Q: The target is a (2Fe-2S) ferredoxin domain-containing protein from Turicibacter, possibly just one domain of it: MKTLEELEQIRKRTLDDLHLRRLDQAPVKVVVGMGTCGIASGAREVLKAFVHEVNQQGLMNVMITQSGEFEVCGNEPVVEIFDHLGKTTYLQMNEEKAKHVVLEHLMNGKVVSEFTEDSTSI

The starting binder is an antibody Fv: VH: QVQLQQPGAELVMPGASVKLSCKASGYTFTNLLMHWVKQRPGEGLEWIGEISPYFGSTNDNQKFKGKATLTVDKSSSTAYMQLSSLTSEDSAVYYCARNLPNGNTGQILGYWGQGTSVTVSS VL: DIQMTQSPSSLSASLGGKVTITCKASQDIRRLLAWYQHKPGKGPRLLIHYASNLEPGIPSRFSGSGSGRDYSFSISNLEPVDIATYYCLQSYKRLTFGAGTKLELK

Computed backbone of the complex, before any changes:
Amino acid sequence: MKTLEELEQIRKRTLDDLHLRRLDQAPVKVVVGMGTCGIASGAREVLKAFVHEVNQQGLMNVMITQSGEFEVCGNEPVVEIFDHLGKTTYLQMNEEKAKHVVLEHLMNGKVVSEFTEDSTSI
Amino acid sequence: QVQLQQPGAELVMPGASVKLSCKASGYTFTNLLMHWVKQRPGEGLEWIGEISPYFGSTNDNQKFKGKATLTVDKSSSTAYMQLSSLTSEDSAVYYCARNLPNGNTGQILGYWGQGTSVTVSS
Amino acid sequence: DIQMTQSPSSLSASLGGKVTITCKASQDIRRLLAWYQHKPGKGPRLLIHYASNLEPGIPSRFSGSGSGRDYSFSISNLEPVDIATYYCLQSYKRLTFGAGTKLELK
């Protein structure tokens, strides 16, 4: 049997989650590259920053993972985000850029193009 | 509870400028985009532009380039829109509106101010 | 820029009836479309996002559908409180409102 306090916490949590449940929460996958060059360039700090900020903002549809399967060195830390519009690849990431991507891309639906391959194309 | 407070009315002279305010409360101001929307009497809604309070960057409707300038003051949690070189065509109601979180589903204007009625008269 | 063509510009319908409003985009907007209700003297009210997702507190007699370029919005069992102007908004690239549909009751 739930206490009155527990019922109040459930109601508050439900109200806080209203937009997430109502907004057709298609899964979002964040993949942080954890190869040797990535780790040497701070990929663990980037992973921690994503986990922290996603939890701070209450983003329940975001799954954060890591992969050691790539890359050619030079662009690390690399983060790939998979959402309903496809894949976005962010390059040379750091803690501050991770917060930027969470706030703009994951919160506001706006890709941070200045951190993507498109901003580095020649 | 999220609130966007706008002054009710402004009376201004042709050729002058006016700076409209939108004071935000009930959320972390820097985390979500702020939008501005125009409606002339008897006409529809028209998007003017958006500003990221965290970065100060804007994305504008080309129609309002040179007419509207968007800024924020993080310390007061206030967004501003300055309208320059006012004419009778600028007489309208101007709304501020905030994104909903979880931008996977695009930009969704979930919270609106009550609007500021701007009247340009000689 | 993406153009939104909203039809019709106005409607007159009976209480208890059903109306349908359409918006056509100039290109695929990936269901990034919302519907707003606007009454004079108030800020607009969000009804539906992502083409078909009903907002909390909005009665189920409101509905939306569509994909690609073609989107529809319907109100069934019309009530006097539904007198308003309705707008679609695309948010795939920048933001574009439809021209609006003014709903009146007979």

Where does it sit?

A: Numbering sequentially along each chain, the heavy loops cover the target's helical stretch from Lys99 to Asn108 and reach its Lys110 and His19. The light chain meets the target around Leu18, Arg22 and Leu23, and at the loop carrying His84 and Leu85. All structures and outcomes here are computed predictions, with nothing measured in a lab. Each variant is compared with the reference, the best design so far.

Q: Heavy Glu50 forms a salt bridge with target Lys110, and heavy Pro101 rests on target Met107. What do heavy E50W and P101N do?

A: The variant ranks far worse, and the model cannot place it reliably. Losing the charge pair or the proline's rigidity could be responsible.

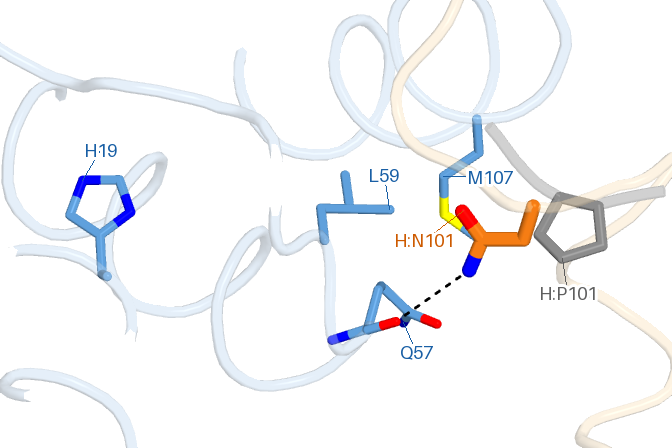
Heavy P101N, with the old side chain gray, the new one orange, and target His19, Gln57, Leu59 and Met107 blue. Throughout, dashed lines are the polar contacts of just the one model drawn; a bond that most other predictions lack is treated as absent in the text.

Q: What about heavy E50G, at that same salt bridge, with light N53V, where the asparagine grazes target Leu23 and Asp24?

A: This also ranks far worse, with no dependable pose. Both variants remove heavy Glu50, which suggests its salt bridge matters, though neither isolates it.

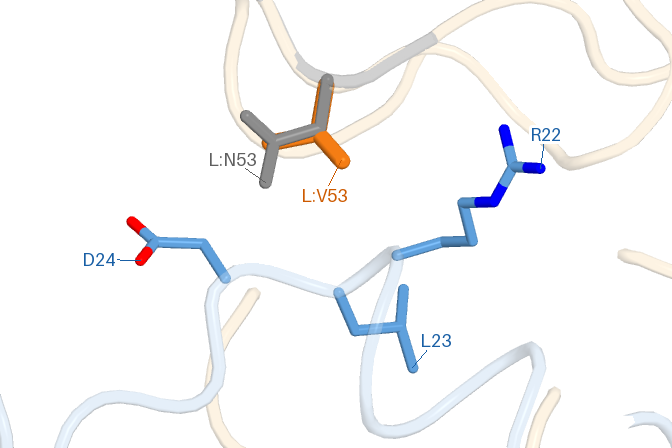
Light N53V, laid onto the earlier design's pose, beside target Arg22, Leu23 and Asp24.

Q: Light Arg30 only brushes target Leu85. What if light R30N is combined with light N53E, at the position near target Leu23 and Asp24?

A: The pair ranks far better and becomes the reference. In a shifted pose, light Asn30 hydrogen-bonds to the backbone of target His84 and Leu85, while light Glu53 forms a salt bridge with target Arg22 and leans on Leu23. Both turn glancing contacts into specific polar ones, so either may contribute.

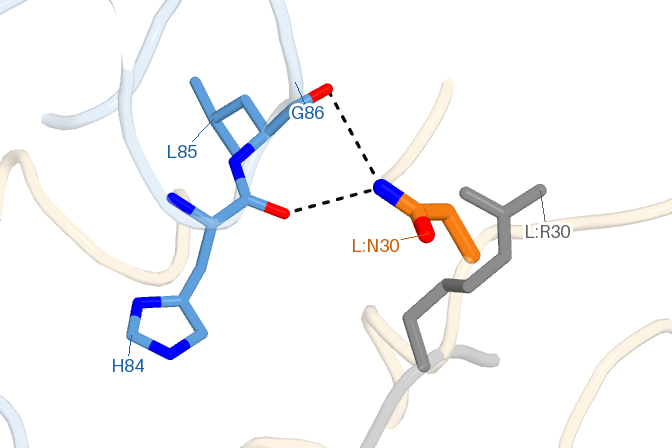
Light R30N beside target His84, Leu85 and Gly86.

Q: Heavy Gly106 lies just within reach of target Leu85, Asn108 and Gly109. How does heavy G106T fare?

A: It is predicted to destabilize the complex greatly, and no reliable pose emerges. Threonine may not fit the space, or the loop may need a backbone shape that favors glycine.

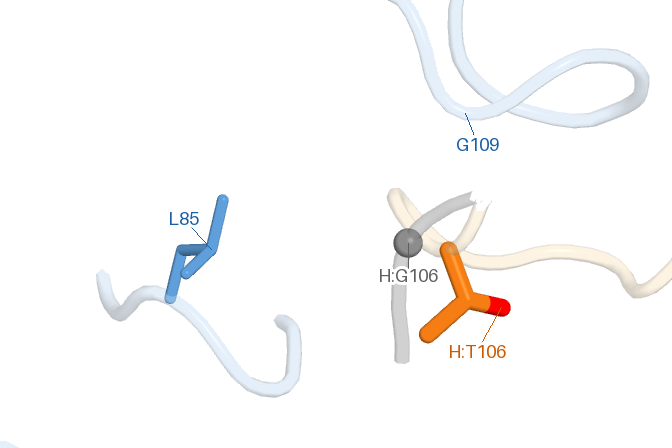
Heavy G106T near target Leu85 and Gly109.

Q: And heavy Y27D with G103M? The tyrosine has no lasting target contact, and the glycine bonds backbone to backbone with target Leu106.

A: Together they rank far worse. Heavy Asp27 makes no lasting contact either. Heavy Met103 lies against target Val28 and Leu106, but neighboring heavy Asn104 loses hydrogen bonds to target Ala26 and His84. The added bulk plausibly displaces the loop tip, though the other change may matter too.

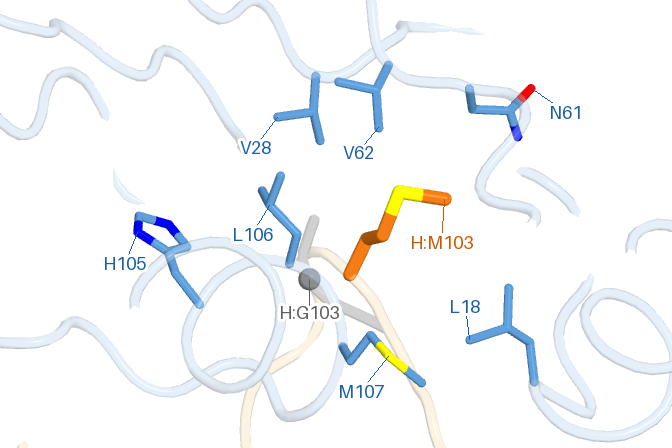
Heavy G103M among target residues including Val28, Leu106 and Met107.

Q: Heavy Asn31 hydrogen-bonds to target Gln57 and, through its backbone, Asn108. Light Tyr50 contacts target Leu23 and His84. What follows from heavy N31D with light Y50D?

A: The design ranks far worse and cannot be positioned with confidence. The aspartates remove a hydrogen-bond donor and an aromatic surface, and their charges may be costly to bury.

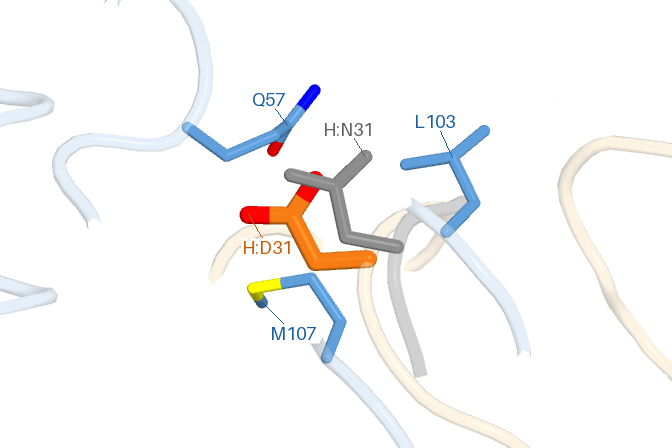
Heavy N31D, laid onto the earlier design's pose, with target Gln57, Leu103 and Met107.

Q: Heavy Leu33 sits against target Asn108 and Lys110, its backbone bonded to Asn108, while heavy Ile108 skims target Arg21. What about heavy L33I and I108V?

A: This ranks better, and both changes enter the reference. Heavy Ile33 keeps the same contacts, and heavy Val108 has no persistent one. Heavy Ser52 and Phe55 regain contact with target Glu104, so subtle repacking may explain the gain, but neither change can be credited alone.

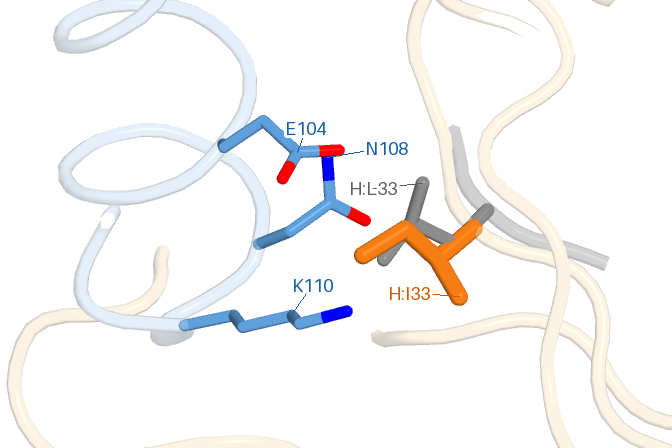
Heavy L33I with target Glu104, Asn108 and Lys110.

Q: Suppose that isoleucine on target Asn108 and Lys110 changes again, as heavy I33Q, alongside light L54Q, where the leucine's backbone bonds to target Arg22?

A: A large destabilization of the complex is predicted. The pose shifts, and heavy Gln33 keeps target Asn108 and bonds to Glu104 but leaves Lys110. Light Gln54 loses its target contact. Hydrophobic packing at these positions may be worth more than the new polar bond.

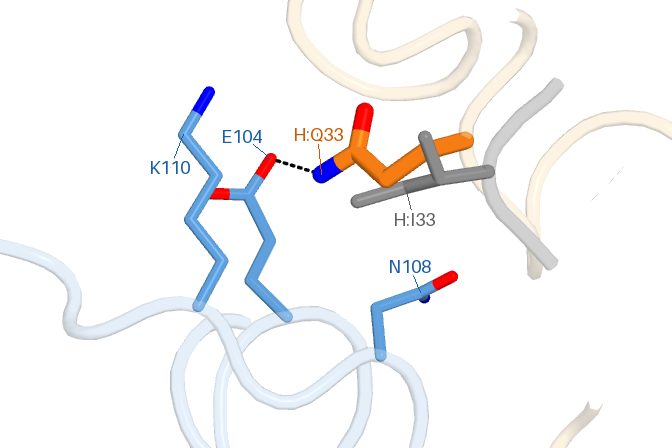
Heavy I33Q with target Glu104, Asn108 and Lys110.

Q: Heavy Thr105 presses on target His84. What does heavy T105G do?

A: It is predicted to stabilize the complex and joins the reference. The glycine only grazes target Arg22 and His84, but the pose shifts: heavy Arg98 gains a salt bridge with target Asp16, heavy Pro101 reaches that aspartate too, and heavy Gln1 meets target Gln9. A smaller, more flexible residue probably lets the binder settle against that helix.

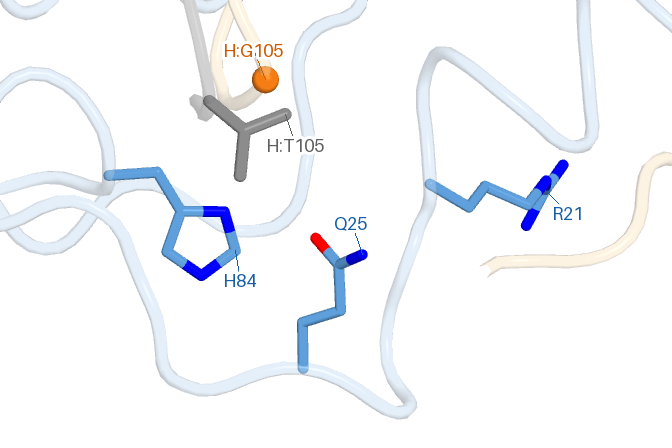
Heavy T105G near target Arg21, Gln25 and His84.

Q: Heavy Phe55 covers target His100, Leu103 and Glu104. How does heavy F55H fare with heavy R98N, at the new salt bridge?

A: That variant ranks far worse. Heavy His55 hydrogen-bonds to target His100 and still touches Glu104, but loses Leu103, while heavy Asn98 has no steady partner. Lost hydrophobic contact and lost charge pairing could both contribute.

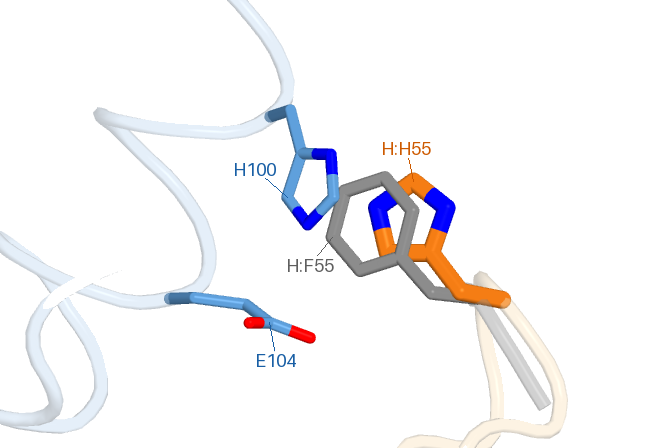
Heavy F55H by target His100 and Glu104, with the old binder laid onto the new pose.

Q: Heavy Asn104 contacts target Val28 and His84, bonds to the His84 backbone, and uses its own backbone to bond to target Arg22. What about heavy N104L with R98K, opposite target Asp16?

A: They are predicted to destabilize the complex greatly. Heavy Leu104 rests on target Gln25 and His84 and can hydrogen-bond only through its backbone. Heavy Lys98 fails to hold target Asp16, so positive charge alone seems insufficient, at least in this pairing.

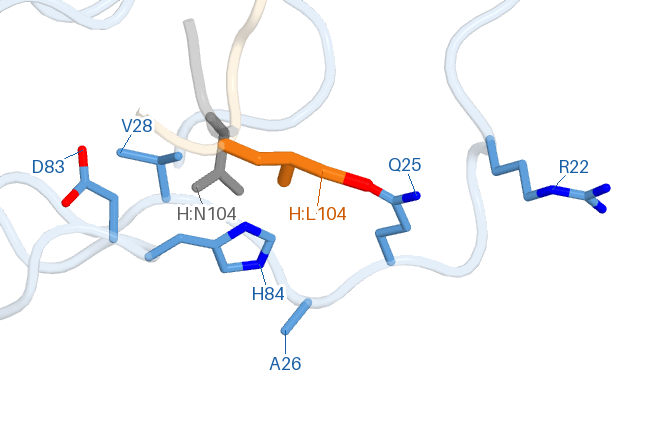
Heavy N104L among target residues including Gln25, Val28 and His84.

Q: Heavy Pro101 now lies against target Asp16, His19 and Leu20. What if heavy P101A accompanies N104H, at the position by target Val28 and His84?

A: The result ranks far worse. Heavy Ala101 merely brushes target Met107, and heavy His104 contacts target Arg21, Gln25 and His84, hydrogen-bonding to Gln25. The salt bridge to target Asp16 disappears, suggesting the loop no longer fits the helix.

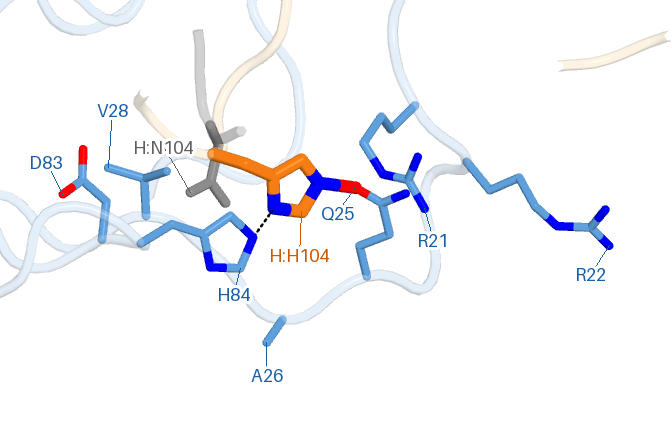
Heavy N104H among target residues including Arg21, Gln25 and His84.

Q: Light Asn30 bonds to the backbone of target His84. What happens with light N30L alone?

A: It ranks worse. Leucine scarcely reaches target His84 and Leu85, and heavy Asn102 also loses contacts. Leucine is similar in size to asparagine but has no amide, so the hydrogen bond is probably what this position contributes.

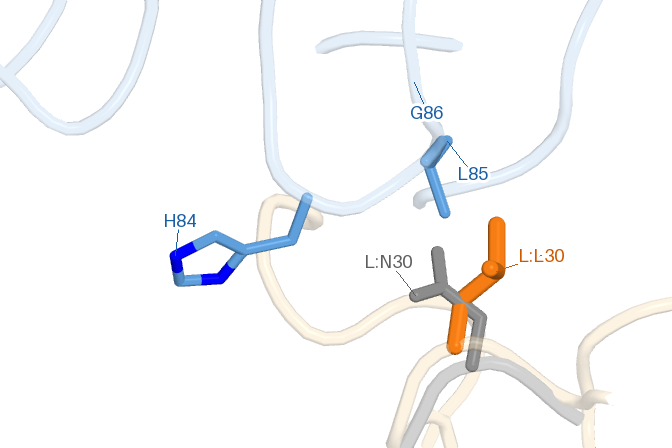
Light N30L beside target His84, Leu85 and Gly86.

Q: Heavy Tyr111 hydrogen-bonds to target Asp16 and the Lys12 backbone. How about heavy Y111N with P101L, replacing the proline on target Asp16, His19 and Leu20?

A: This is predicted to destabilize the complex. The pose shifts, heavy Leu101 lies on target Met107 instead, heavy Asn111 has no lasting contact, and heavy Arg98 loses its salt bridge. Letting go of the surface around target Asp16 is the likely cost.

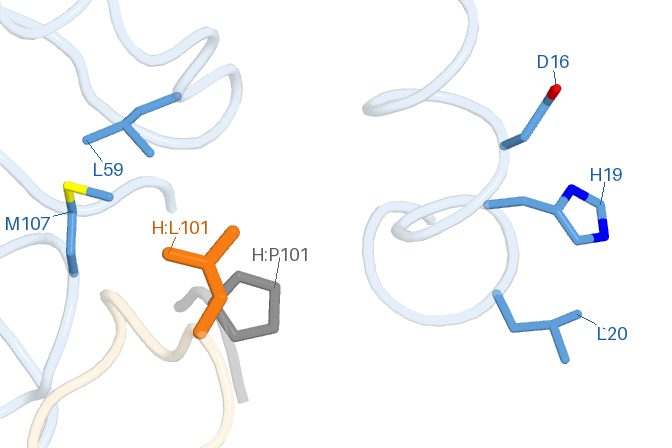
Heavy P101L with target Asp16, His19, Leu20, Leu59 and Met107.

Q: And heavy R98L with G105Y, replacing the arginine paired with target Asp16 and the glycine skirting target Arg22 and His84?

A: The combination ranks worse. Heavy Tyr105 leans on target His84, and heavy Asn104 gains bonds there. However, heavy Leu98 holds nothing on the target, and heavy Pro101 leaves target Asp16 and His19. Gains at the loop apparently do not repay losses at the helix.

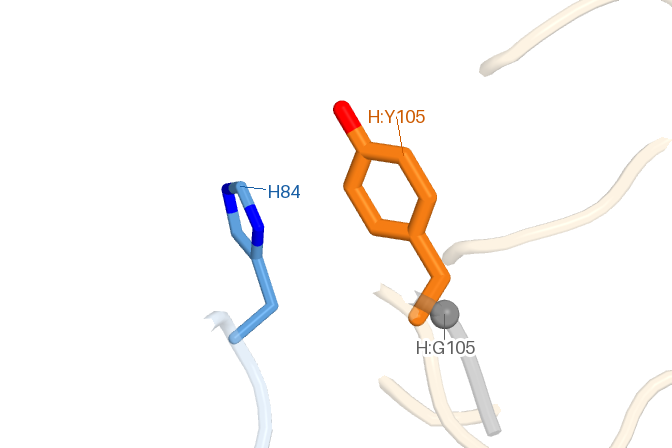
Heavy G105Y next to target His84.

Q: What does heavy F55L do by itself, where the ring covers target His100, Leu103 and Glu104?

A: The prediction is that it destabilizes the complex. Leucine keeps target His100 and Glu104 but misses Leu103, as histidine does. Heavy Tyr54's bond to target Lys99 and heavy Arg98's salt bridge also go, so the larger hydrophobic ring may help seat the whole binder.

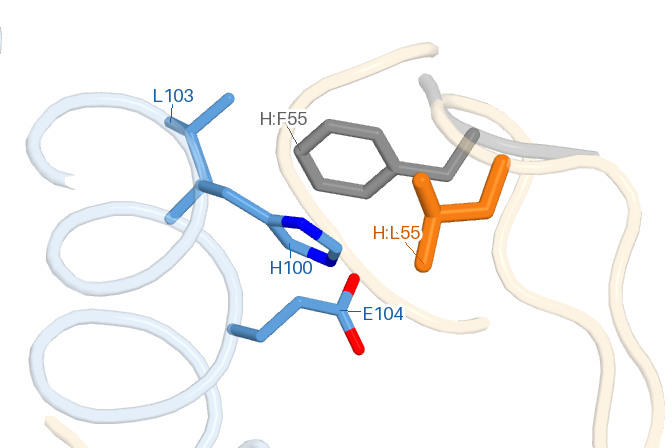
Heavy F55L with target His100, Leu103 and Glu104.

Q: What about heavy R98S with N104F, changing the arginine on target Asp16 and the asparagine on target Arg22, Val28 and His84?

A: It ranks far worse than the reference. Heavy Phe104 contacts target Val28 and Asn61, with a backbone bond to His84, while heavy Ser98 has no steady partner. The ring's packing seemingly cannot replace the lost polar interactions, though the two effects cannot be separated.

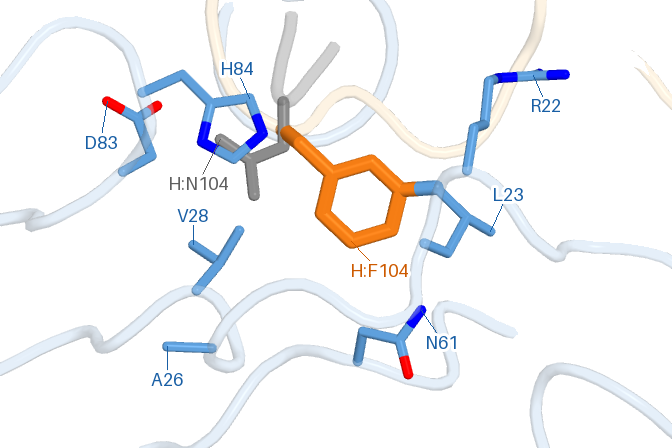
Heavy N104F among target residues including Val28, Asn61 and His84.

Q: Which design is best overall?

A: The one carrying light R30N and N53E with heavy L33I, T105G and I108V. It ranks far better than the start, and its interface is predicted with confidence: VH: QVQLQQPGAELVMPGASVKLSCKASGYTFTNLIMHWVKQRPGEGLEWIGEISPYFGSTNDNQKFKGKATLTVDKSSSTAYMQLSSLTSEDSAVYYCARNLPNGNGGQVLGYWGQGTSVTVSS VL: DIQMTQSPSSLSASLGGKVTITCKASQDINRLLAWYQHKPGKGPRLLIHYASELEPGIPSRFSGSGSGRDYSFSISNLEPVDIATYYCLQSYKRLTFGAGTKLELK

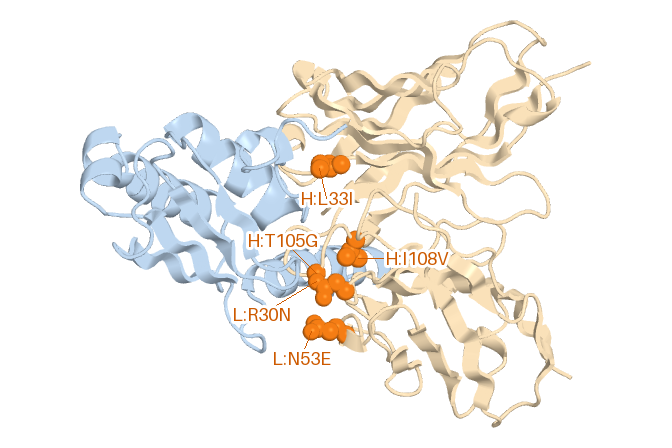
The final complex, with the target pale blue, the binder pale orange and side chains that differ from the start as orange spheres.

Q: So what does this target want from a binder?

A: Along target Lys99 to Lys110, the predictions favor aromatic heavy Tyr54 and Phe55, aliphatic heavy Leu32 and Ile33, hydrogen bonds from heavy Asn31 and Asn99, and acidic heavy Glu50 facing Lys110. Around target Asp16 and His19, they favor heavy Arg98 for charge pairing, Pro101 for packing and Tyr111 for hydrogen bonding. The backbone of target His84 suits the amides of light Asn30 and heavy Asn104, while light Glu53 ends up bonded to target Gln25. Glycines at heavy 103, 105 and 106 appear to let the loop fit between these surfaces.

The predictions disfavor bulk at those glycines, hydrophobic replacements for the amides at target His84, a smaller side chain at heavy 55, and loss of either heavy-chain salt bridge. The evidence is cleanest for heavy 55, 105 and 106 and light 30, each changed alone, while the rest comes from paired changes or modelled contacts.